# A nanobody against a DUF982 protein, side chain by side chain

The starting design is a nanobody that rests against a helical surface of its target, mostly through CDR2, with help from CDR1, CDR3 and the framework. The target is a DUF982 domain-containing protein from Fererhizobium litorale, and the sequence used may cover just one domain.

Target sequence: MVLKVWDSPVVFVDGKGIETITSTSSALRYLIENWAPDCGPLHLMAREVCMDVLEDLADREDARAAFVAAIEELGGTLMQ

Starting nanobody: EVQLVESGGGLVQAGGSLRLSCVASGISISSKILAWYRQPPGNERDWVATIWKSHTVYADSVKGRFTVSRDNAKNTLYLQMNSLEPEDTATYYCWDRKNKIWGQGTLVTVSS

The two are predicted to dock like this:
Amino acid sequence: MVLKVWDSPVVFVDGKGIETITSTSSALRYLIENWAPDCGPLHLMAREVCMDVLEDLADREDARAAFVAAIEELGGTLMQ
Amino acid sequence: EVQLVESGGGLVQAGGSLRLSCVASGISISSKILAWYRQPPGNERDWVATIWKSHTVYADSVKGRFTVSRDNAKNTLYLQMNSLEPEDTATYYCWDRKNKIWGQGTLVTVSS
Repeated sequence: MVLKVWDSPVVFVDGKGIETITSTSSALRYLIENWAPDCGPLHLMAREVCMDVLEDLADREDARAAFVAAIEELGGTLMQ
Repeated sequence: EVQLVESGGGLVQAGGSLRLSCVASGISISSKILAWYRQPPGNERDWVATIWKSHTVYADSVKGRFTVSRDNAKNTLYLQMNSLEPEDTATYYCWDRKNKIWGQGTLVTVSS
């Protein structure tokens, strides 16, 4: 699967510690593996945008932005 | 100042259709995460749909019946509601995620 690497990584803290996500495919994997029944609309949007990017139907930086929004919705702490 | 004003609500028979509008001022909607929520009488506010750029997602209960869209020239968000059911009766709100601003709401009543 094509990685679709982003211009800059997303670094954040979740329940397992510090996570670093650098690509659309890694972001999609993270979203799928960390799904819960109470996940909100931005989790769903990030998954849809990531899938569109991997099909060459959307900009990879849109996936990054959608992923950041999903992490914020989930309560993760973004690190800069 | 950012304002969102919903309109288009009313009384409609089950099986009918209705289009809601949300006119925005103080922001451009073209690149914003915007959403529709609804609050049935006596219940909590429920998510309906979210739009960002060309990306849209829907709650399972409305998928296939409702369509969110926008007209950037009119700075207006739309919710097209088809195949309406009595369970769709609610006050519908548009919501701007970034500014955390709600509209005043527009009431939709679906009669059997």

Residues are numbered sequentially along each chain, not by an antibody scheme. In CDR2, the binder's Thr50, Trp52, His55 and Val57 gather around the target's Met45, while Lys53 forms a salt bridge with the target's Asp62. The binder's Trp47 lies against the target's Pro41 and Leu44. Ile33 of CDR1 and Arg97 of CDR3 both touch the target's Leu42, and Arg97 also reaches its Ala69 and Glu72.

All structures here are predicted, and every verdict on binding is computed from them rather than measured. Each round makes one or more substitutions in the incumbent, the best design so far, and compares the result with it.

## The rim of the site

Round 1 tries His55→Arg, which comes out behind in the prediction. Arginine keeps histidine's contacts with the target's Met45 and Val49 and adds a salt bridge to its Asp52. The binder's Trp52 picks up the target's Ala66, but Thr50 loses Met45. Disturbed packing may outweigh the new charge pair in this setting.

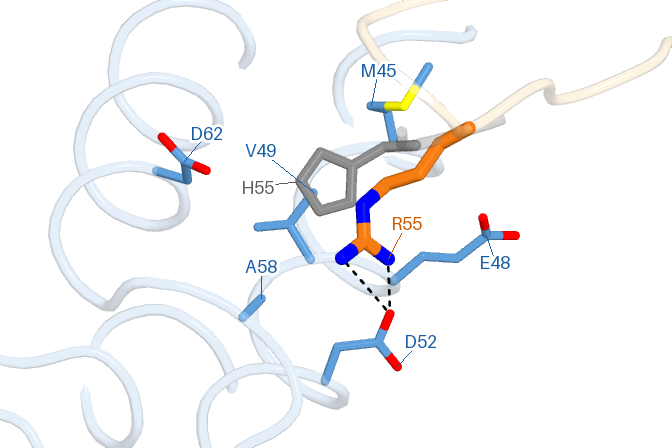
His55→Arg beside the target's Met45, Val49 and Asp52, with the old side chain in gray, the new one in orange and target residues in blue. Each close-up shows one of several predicted models, with close polar atoms joined by dashes; some don't hold up in repeat predictions, and the text doesn't count them.

With Arg97→Val in round 2, predicted affinity is lower. Arginine lies along the target's Leu42 and Ala69 and pairs with Glu72, whereas the short, nonpolar valine only grazes Leu42. A new contact between the binder's Trp52 and the target's Val49 apparently does not make up the difference.

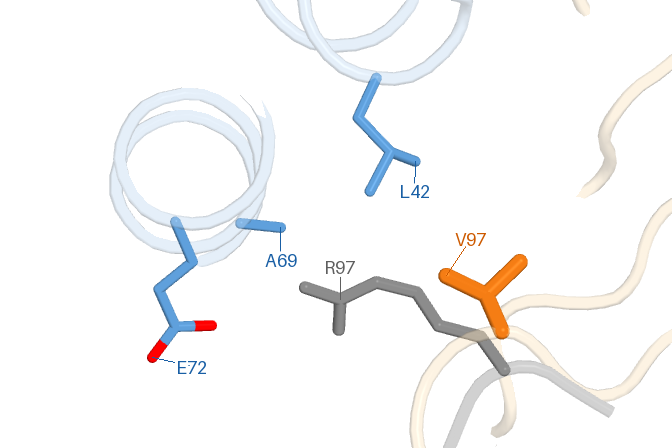
Arg97→Val with the target's Leu42, Ala69 and Glu72.

Round 3, Tyr58→Phe, leaves the modelled interface about level. Either ring just brushes the target's Leu44, so the hydroxyl seems to matter little, although the binder's Lys53 packs less closely against the target's Asp62. The incumbent keeps tyrosine.

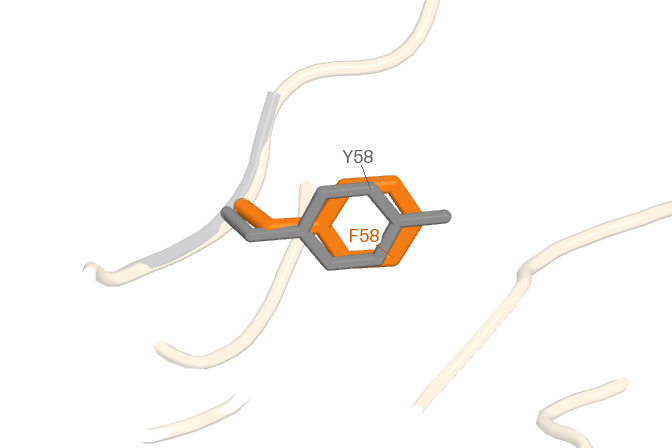
Tyr58→Phe, with no target residue near enough to be drawn.

## Around the target's Asp62, Leu42 and Met45

Lys53→Asp, in round 4, falls far behind in the prediction. Lysine lies against the target's Asp62 and neutralizes it through a salt bridge. Aspartate would set one negative charge beside another, a plausible reason why the variant cannot be placed on the target with confidence.

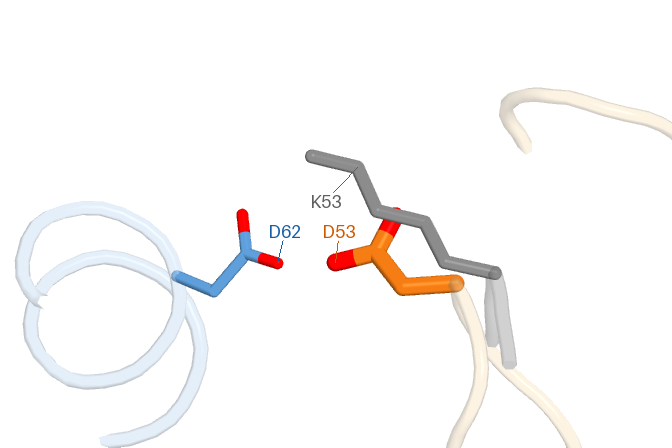
Lys53→Asp laid onto the earlier design's pose, next to the target's Asp62.

Round 5 combines Ile33→Leu/His55→Val, and the modelled interface deteriorates. Leucine still meets the target's Leu42. Valine retains Met45 and Val49 and adds Glu48, while the binder's Trp52 gains the target's Val49 and Ala66. These extra contacts do not explain the decline, and neither substitution can be singled out.

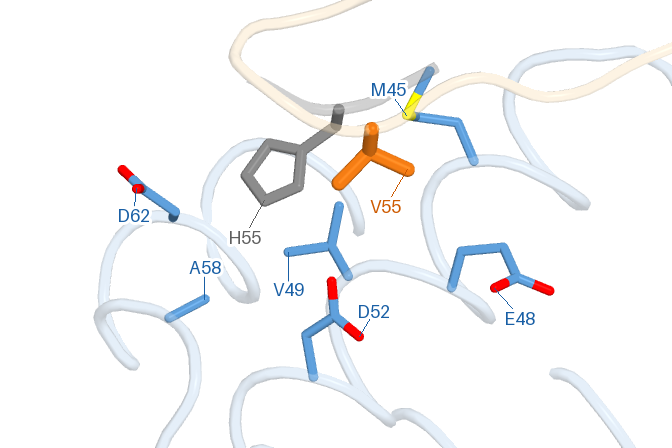
His55→Val among the target's Met45, Glu48, Val49 and Asp52.

In round 6, Lys53→Thr gives a much lower predicted affinity. Once again no reliable pose emerges. Threonine is neutral, so repulsion cannot account for both variants at this position. What they share is the loss of a long, positive side chain able to reach the target's Asp62.

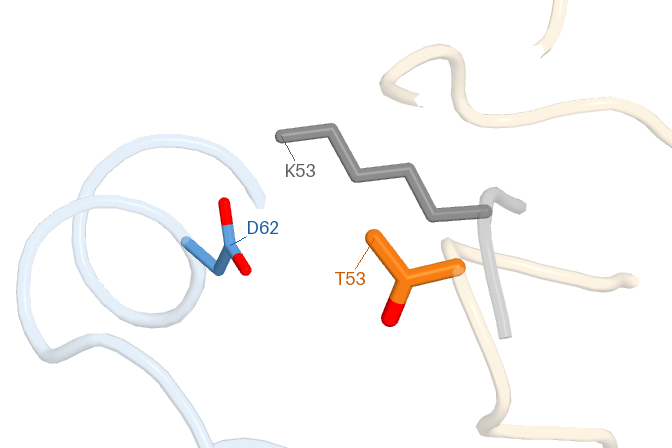
Lys53→Thr beside the target's Asp62.

Ile33→Pro comes out behind in the prediction for round 7. Proline still touches the target's Leu42, but the binder's Arg97 gives up its salt bridge with the target's Glu72 and contacts Glu73 instead. Proline restricts the backbone and lacks an amide hydrogen, so it may unsettle the neighboring loops.

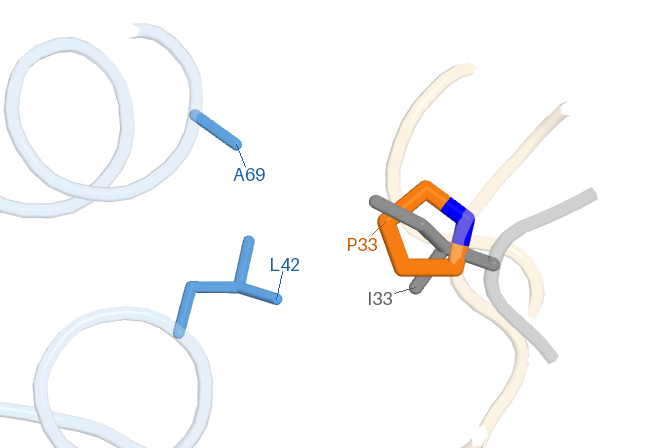
Ile33→Pro with the target's Leu42 and Ala69.

Round 8 brings Val57→Asn, and the modelled interface deteriorates sharply. Valine sits against the target's Leu44, Met45 and Glu48, a largely greasy patch. A polar amide there would probably shed water without finding good hydrogen-bond partners, and the variant's placement becomes uncertain. The starting design is still the incumbent.

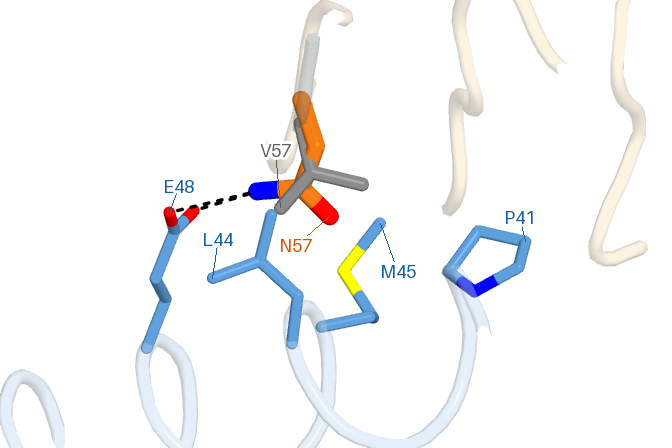
Val57→Asn among the target's Pro41, Leu44, Met45 and Glu48.

## Between the target's Met45 and Ala66

Round 9 pairs Ser30→Glu/Trp52→Phe and comes out ahead in the prediction. Neither serine nor glutamate at position 30 makes a lasting contact with the target. Phenylalanine keeps tryptophan's contacts with the target's Met45 and Asp62 and trades Ala65 for Ala66, while the binder's His55 now touches and hydrogen-bonds to the target's Asp52. The smaller ring may let CDR2 settle closer, though the two substitutions are never tested apart. Both enter the new incumbent.

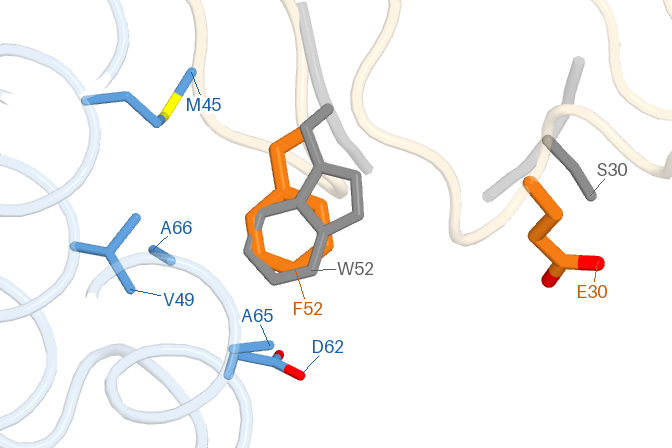
Ser30→Glu/Trp52→Phe, with the target's Met45, Asp62, Ala65 and Ala66.

Predicted affinity is far lower with Phe52→Leu in round 10. The ring spans the target's Met45, Asp62 and Ala66, and with leucine there is no dependable pose. Leucine is hydrophobic too, which suggests that this spot needs the breadth and flatness of a ring.

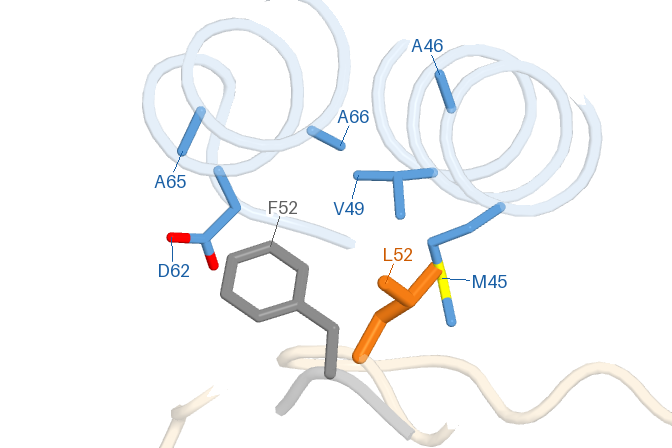
Phe52→Leu laid onto the earlier design's pose, near the target's Met45, Asp62 and Ala66.

Thr50→Glu, in round 11, makes the modelled interface deteriorate. Threonine touches the target's Met45, and the longer glutamate reaches Leu42 as well. That puts a carboxylate against nonpolar side chains, where the cost of losing water likely exceeds the value of the added contact.

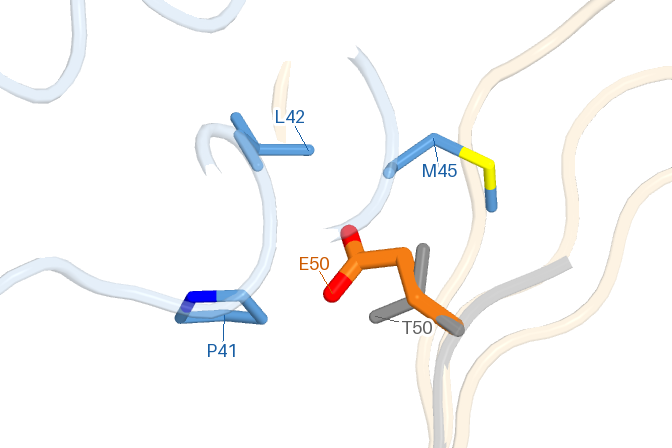
Thr50→Glu with the target's Pro41, Leu42 and Met45.

Round 12 tests Phe52→Val/Arg97→Asn, which lands far behind in the prediction. Valine touches the same target residues as the ring did, while asparagine only skims Leu42 and Ala69 and has no salt bridge to Glu72.

CDR2 also rearranges its contacts. The binder's Lys53 loses its salt bridge, His55 moves from the target's Met45 toward Ala58, and Val57 leaves the target's Leu44. New links from the binder's Ser54 to the target's Asp62, and from its Lys63 to the target's Glu48, evidently fail to compensate. This round alone cannot apportion the loss.

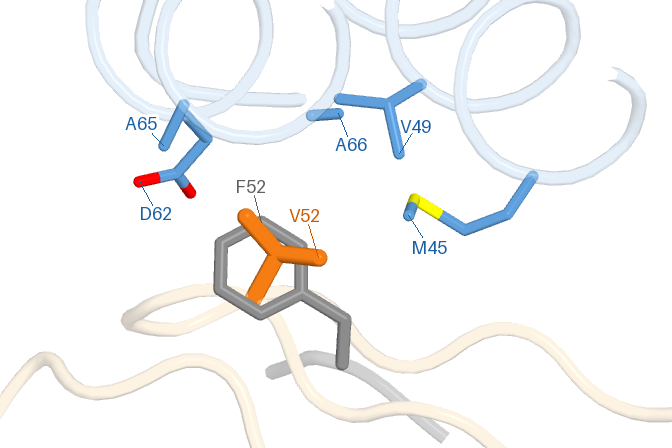
Phe52→Val with the target's Met45, Asp62 and Ala66.

For Phe52→Tyr/His55→Thr in round 13, predicted affinity is much lower. The variant has no trustworthy pose. Tyrosine could push a hydroxyl into a snug site, and threonine may be too short to keep histidine's hydrogen bond to the target's Asp52. Either or both could be responsible.

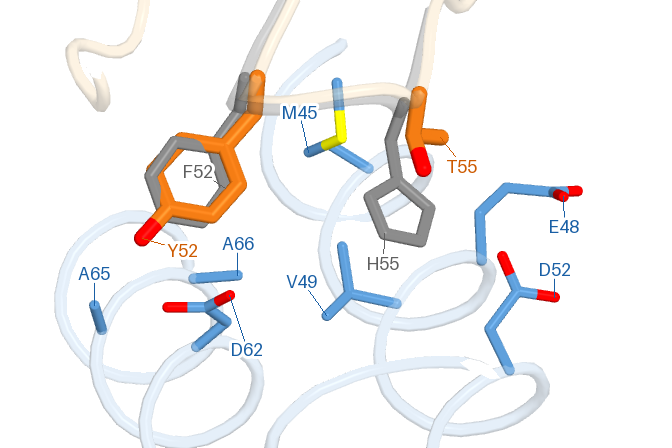
Phe52→Tyr/His55→Thr laid onto the earlier design's pose, near the target's Met45, Val49, Asp52 and Asp62.

## The CDR3 edge and the Leu44 patch

Round 14, Arg97→Ser, is roughly a tie in the prediction. Serine gives up the target's Ala69 and the salt bridge with Glu72, keeping only a faint touch on Leu42. Arginine's contacts therefore look dispensable in this incumbent, which stays unchanged.

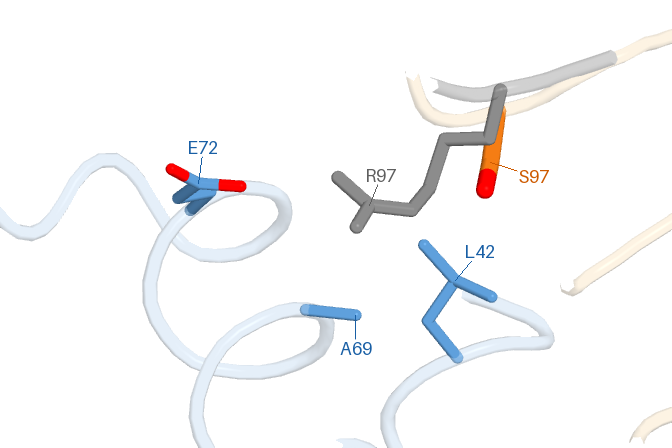
Arg97→Ser with the target's Leu42, Ala69 and Glu72.

Val57→Ile leaves predicted affinity essentially unchanged in round 15. Isoleucine preserves the contacts with the target's Leu44 and Met45 and extends to Pro41. The patch seems to accept another carbon without rewarding it, so valine remains.

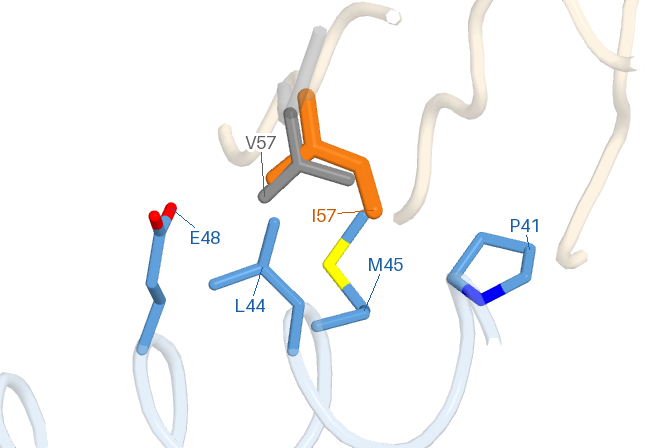
Val57→Ile among the target's Pro41, Leu44, Met45 and Glu48.

In round 16, Arg97→Asn is tried alone, and the modelled interface improves. The salt bridge to the target's Glu72 disappears and asparagine makes only glancing contact with Leu42 and Ala69, so the contacts do not explain the gain. A compact polar residue may suit this edge, given that serine is neutral and valine, in the starting design, falls behind. Asn97 joins the incumbent, and the result points to Phe52→Val as the likely problem in round 12.

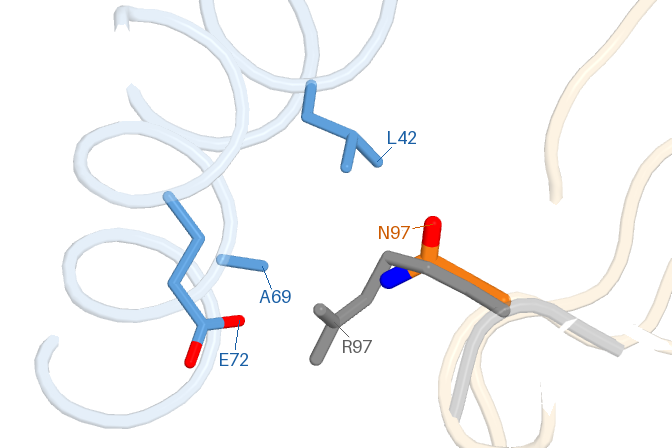
Arg97→Asn with the target's Leu42, Ala69 and Glu72.

## CDR2 and the helix carrying Met45

Phe52→Ile, in round 17, comes out far behind in the prediction. In this incumbent the ring covers the target's Met45, Asp62, Ala65 and Ala66. Isoleucine holds on to Met45 alone, and the binder's His55 loses its own contact with that methionine. As with leucine and valine, an aliphatic side chain seems unable to stand in for the ring.

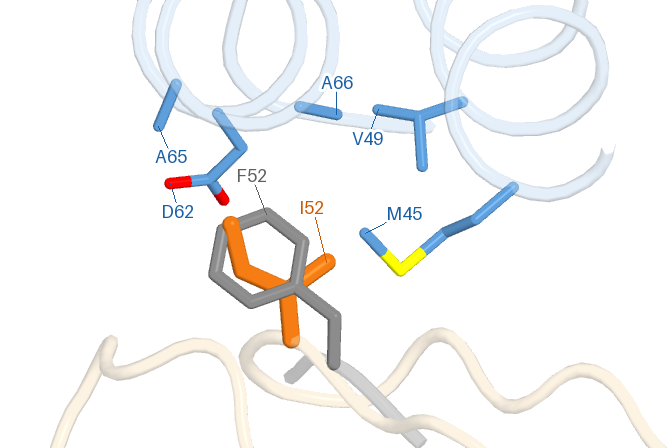
Phe52→Ile with the target's Met45, Asp62, Ala65 and Ala66.

Round 18 returns to His55→Arg, and predicted affinity is higher. Histidine hydrogen-bonds to the target's Asp52, whereas arginine forms salt bridges with both Glu48 and Asp52 while still lying across Met45 and Val49. Arg55 is carried forward.

The same substitution falls behind in round 1, where it pairs with Asp52 but not Glu48. The binder now has Glu30, Phe52 and Asn97. The smaller neighboring ring may let arginine adopt a better position, but no variant isolates that effect.

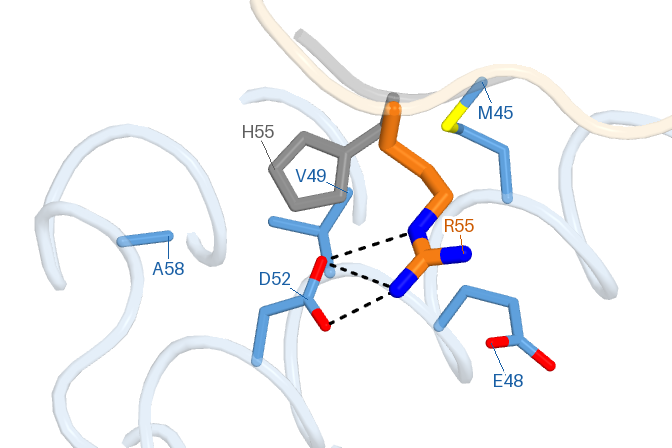
His55→Arg with the target's Met45, Glu48, Val49 and Asp52.

Round 19 repeats Val57→Ile, and the modelled interface holds about steady. Isoleucine keeps the target's Leu44 and Met45, gains Pro41 and lets go of Glu48. The exchange appears even, and the incumbent retains valine.

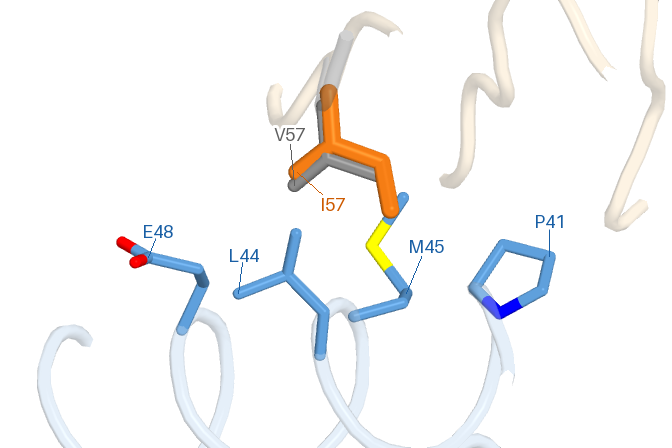
Val57→Ile beside the target's Pro41, Leu44, Met45 and Glu48.

## What this target wants

The best design overall is the incumbent from round 18, carrying Ser30→Glu/Trp52→Phe/His55→Arg/Arg97→Asn. Its interface is predicted with confidence, and its predicted affinity is far higher than that of the starting design.

Final nanobody: EVQLVESGGGLVQAGGSLRLSCVASGISIESKILAWYRQPPGNERDWVATIFKSRTVYADSVKGRFTVSRDNAKNTLYLQMNSLEPEDTATYYCWDNKNKIWGQGTLVTVSS

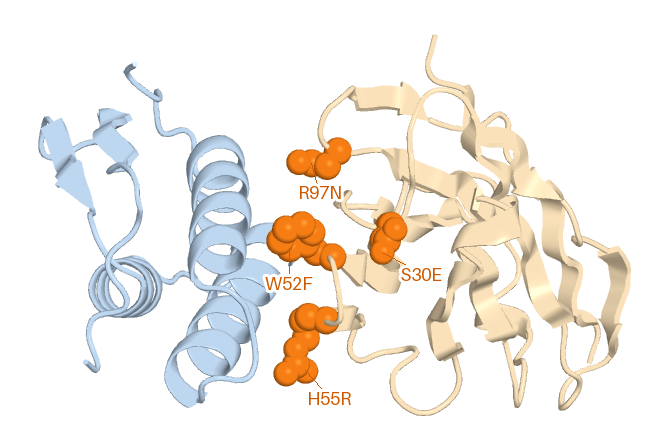
The whole final complex, with the target in pale blue, the binder in pale orange and the side chains that differ from the start as orange spheres.

The predictions favor an interface carried by CDR2, with a hydrophobic center on the target's Met45 and positive charges around it. At binder position 52 they favor an aromatic ring spanning the target's Met45, Asp62, Ala65 and Ala66, with phenylalanine in the best design. Position 57 suits valine or isoleucine against the target's Leu44 and Met45. Thr50 completes the packing around that methionine, and the framework's Trp47, never varied, rests on the target's Pro41.

For the target's acidic residues, the models prefer Lys53 opposite Asp62 and Arg55 between Glu48 and Asp52, the latter only in the design that already has the other three substitutions. At position 97 they favor asparagine, even without a salt bridge. The contribution of Glu30 remains unresolved.

The predictions argue against aliphatic residues at binder position 52, aspartate or threonine at 53, asparagine at 57, glutamate at 50, proline at 33 and, at least in the starting design, valine at 97. On this target, an added contact is no guarantee of higher predicted affinity, and what a side chain offers can depend on the rest of the binder.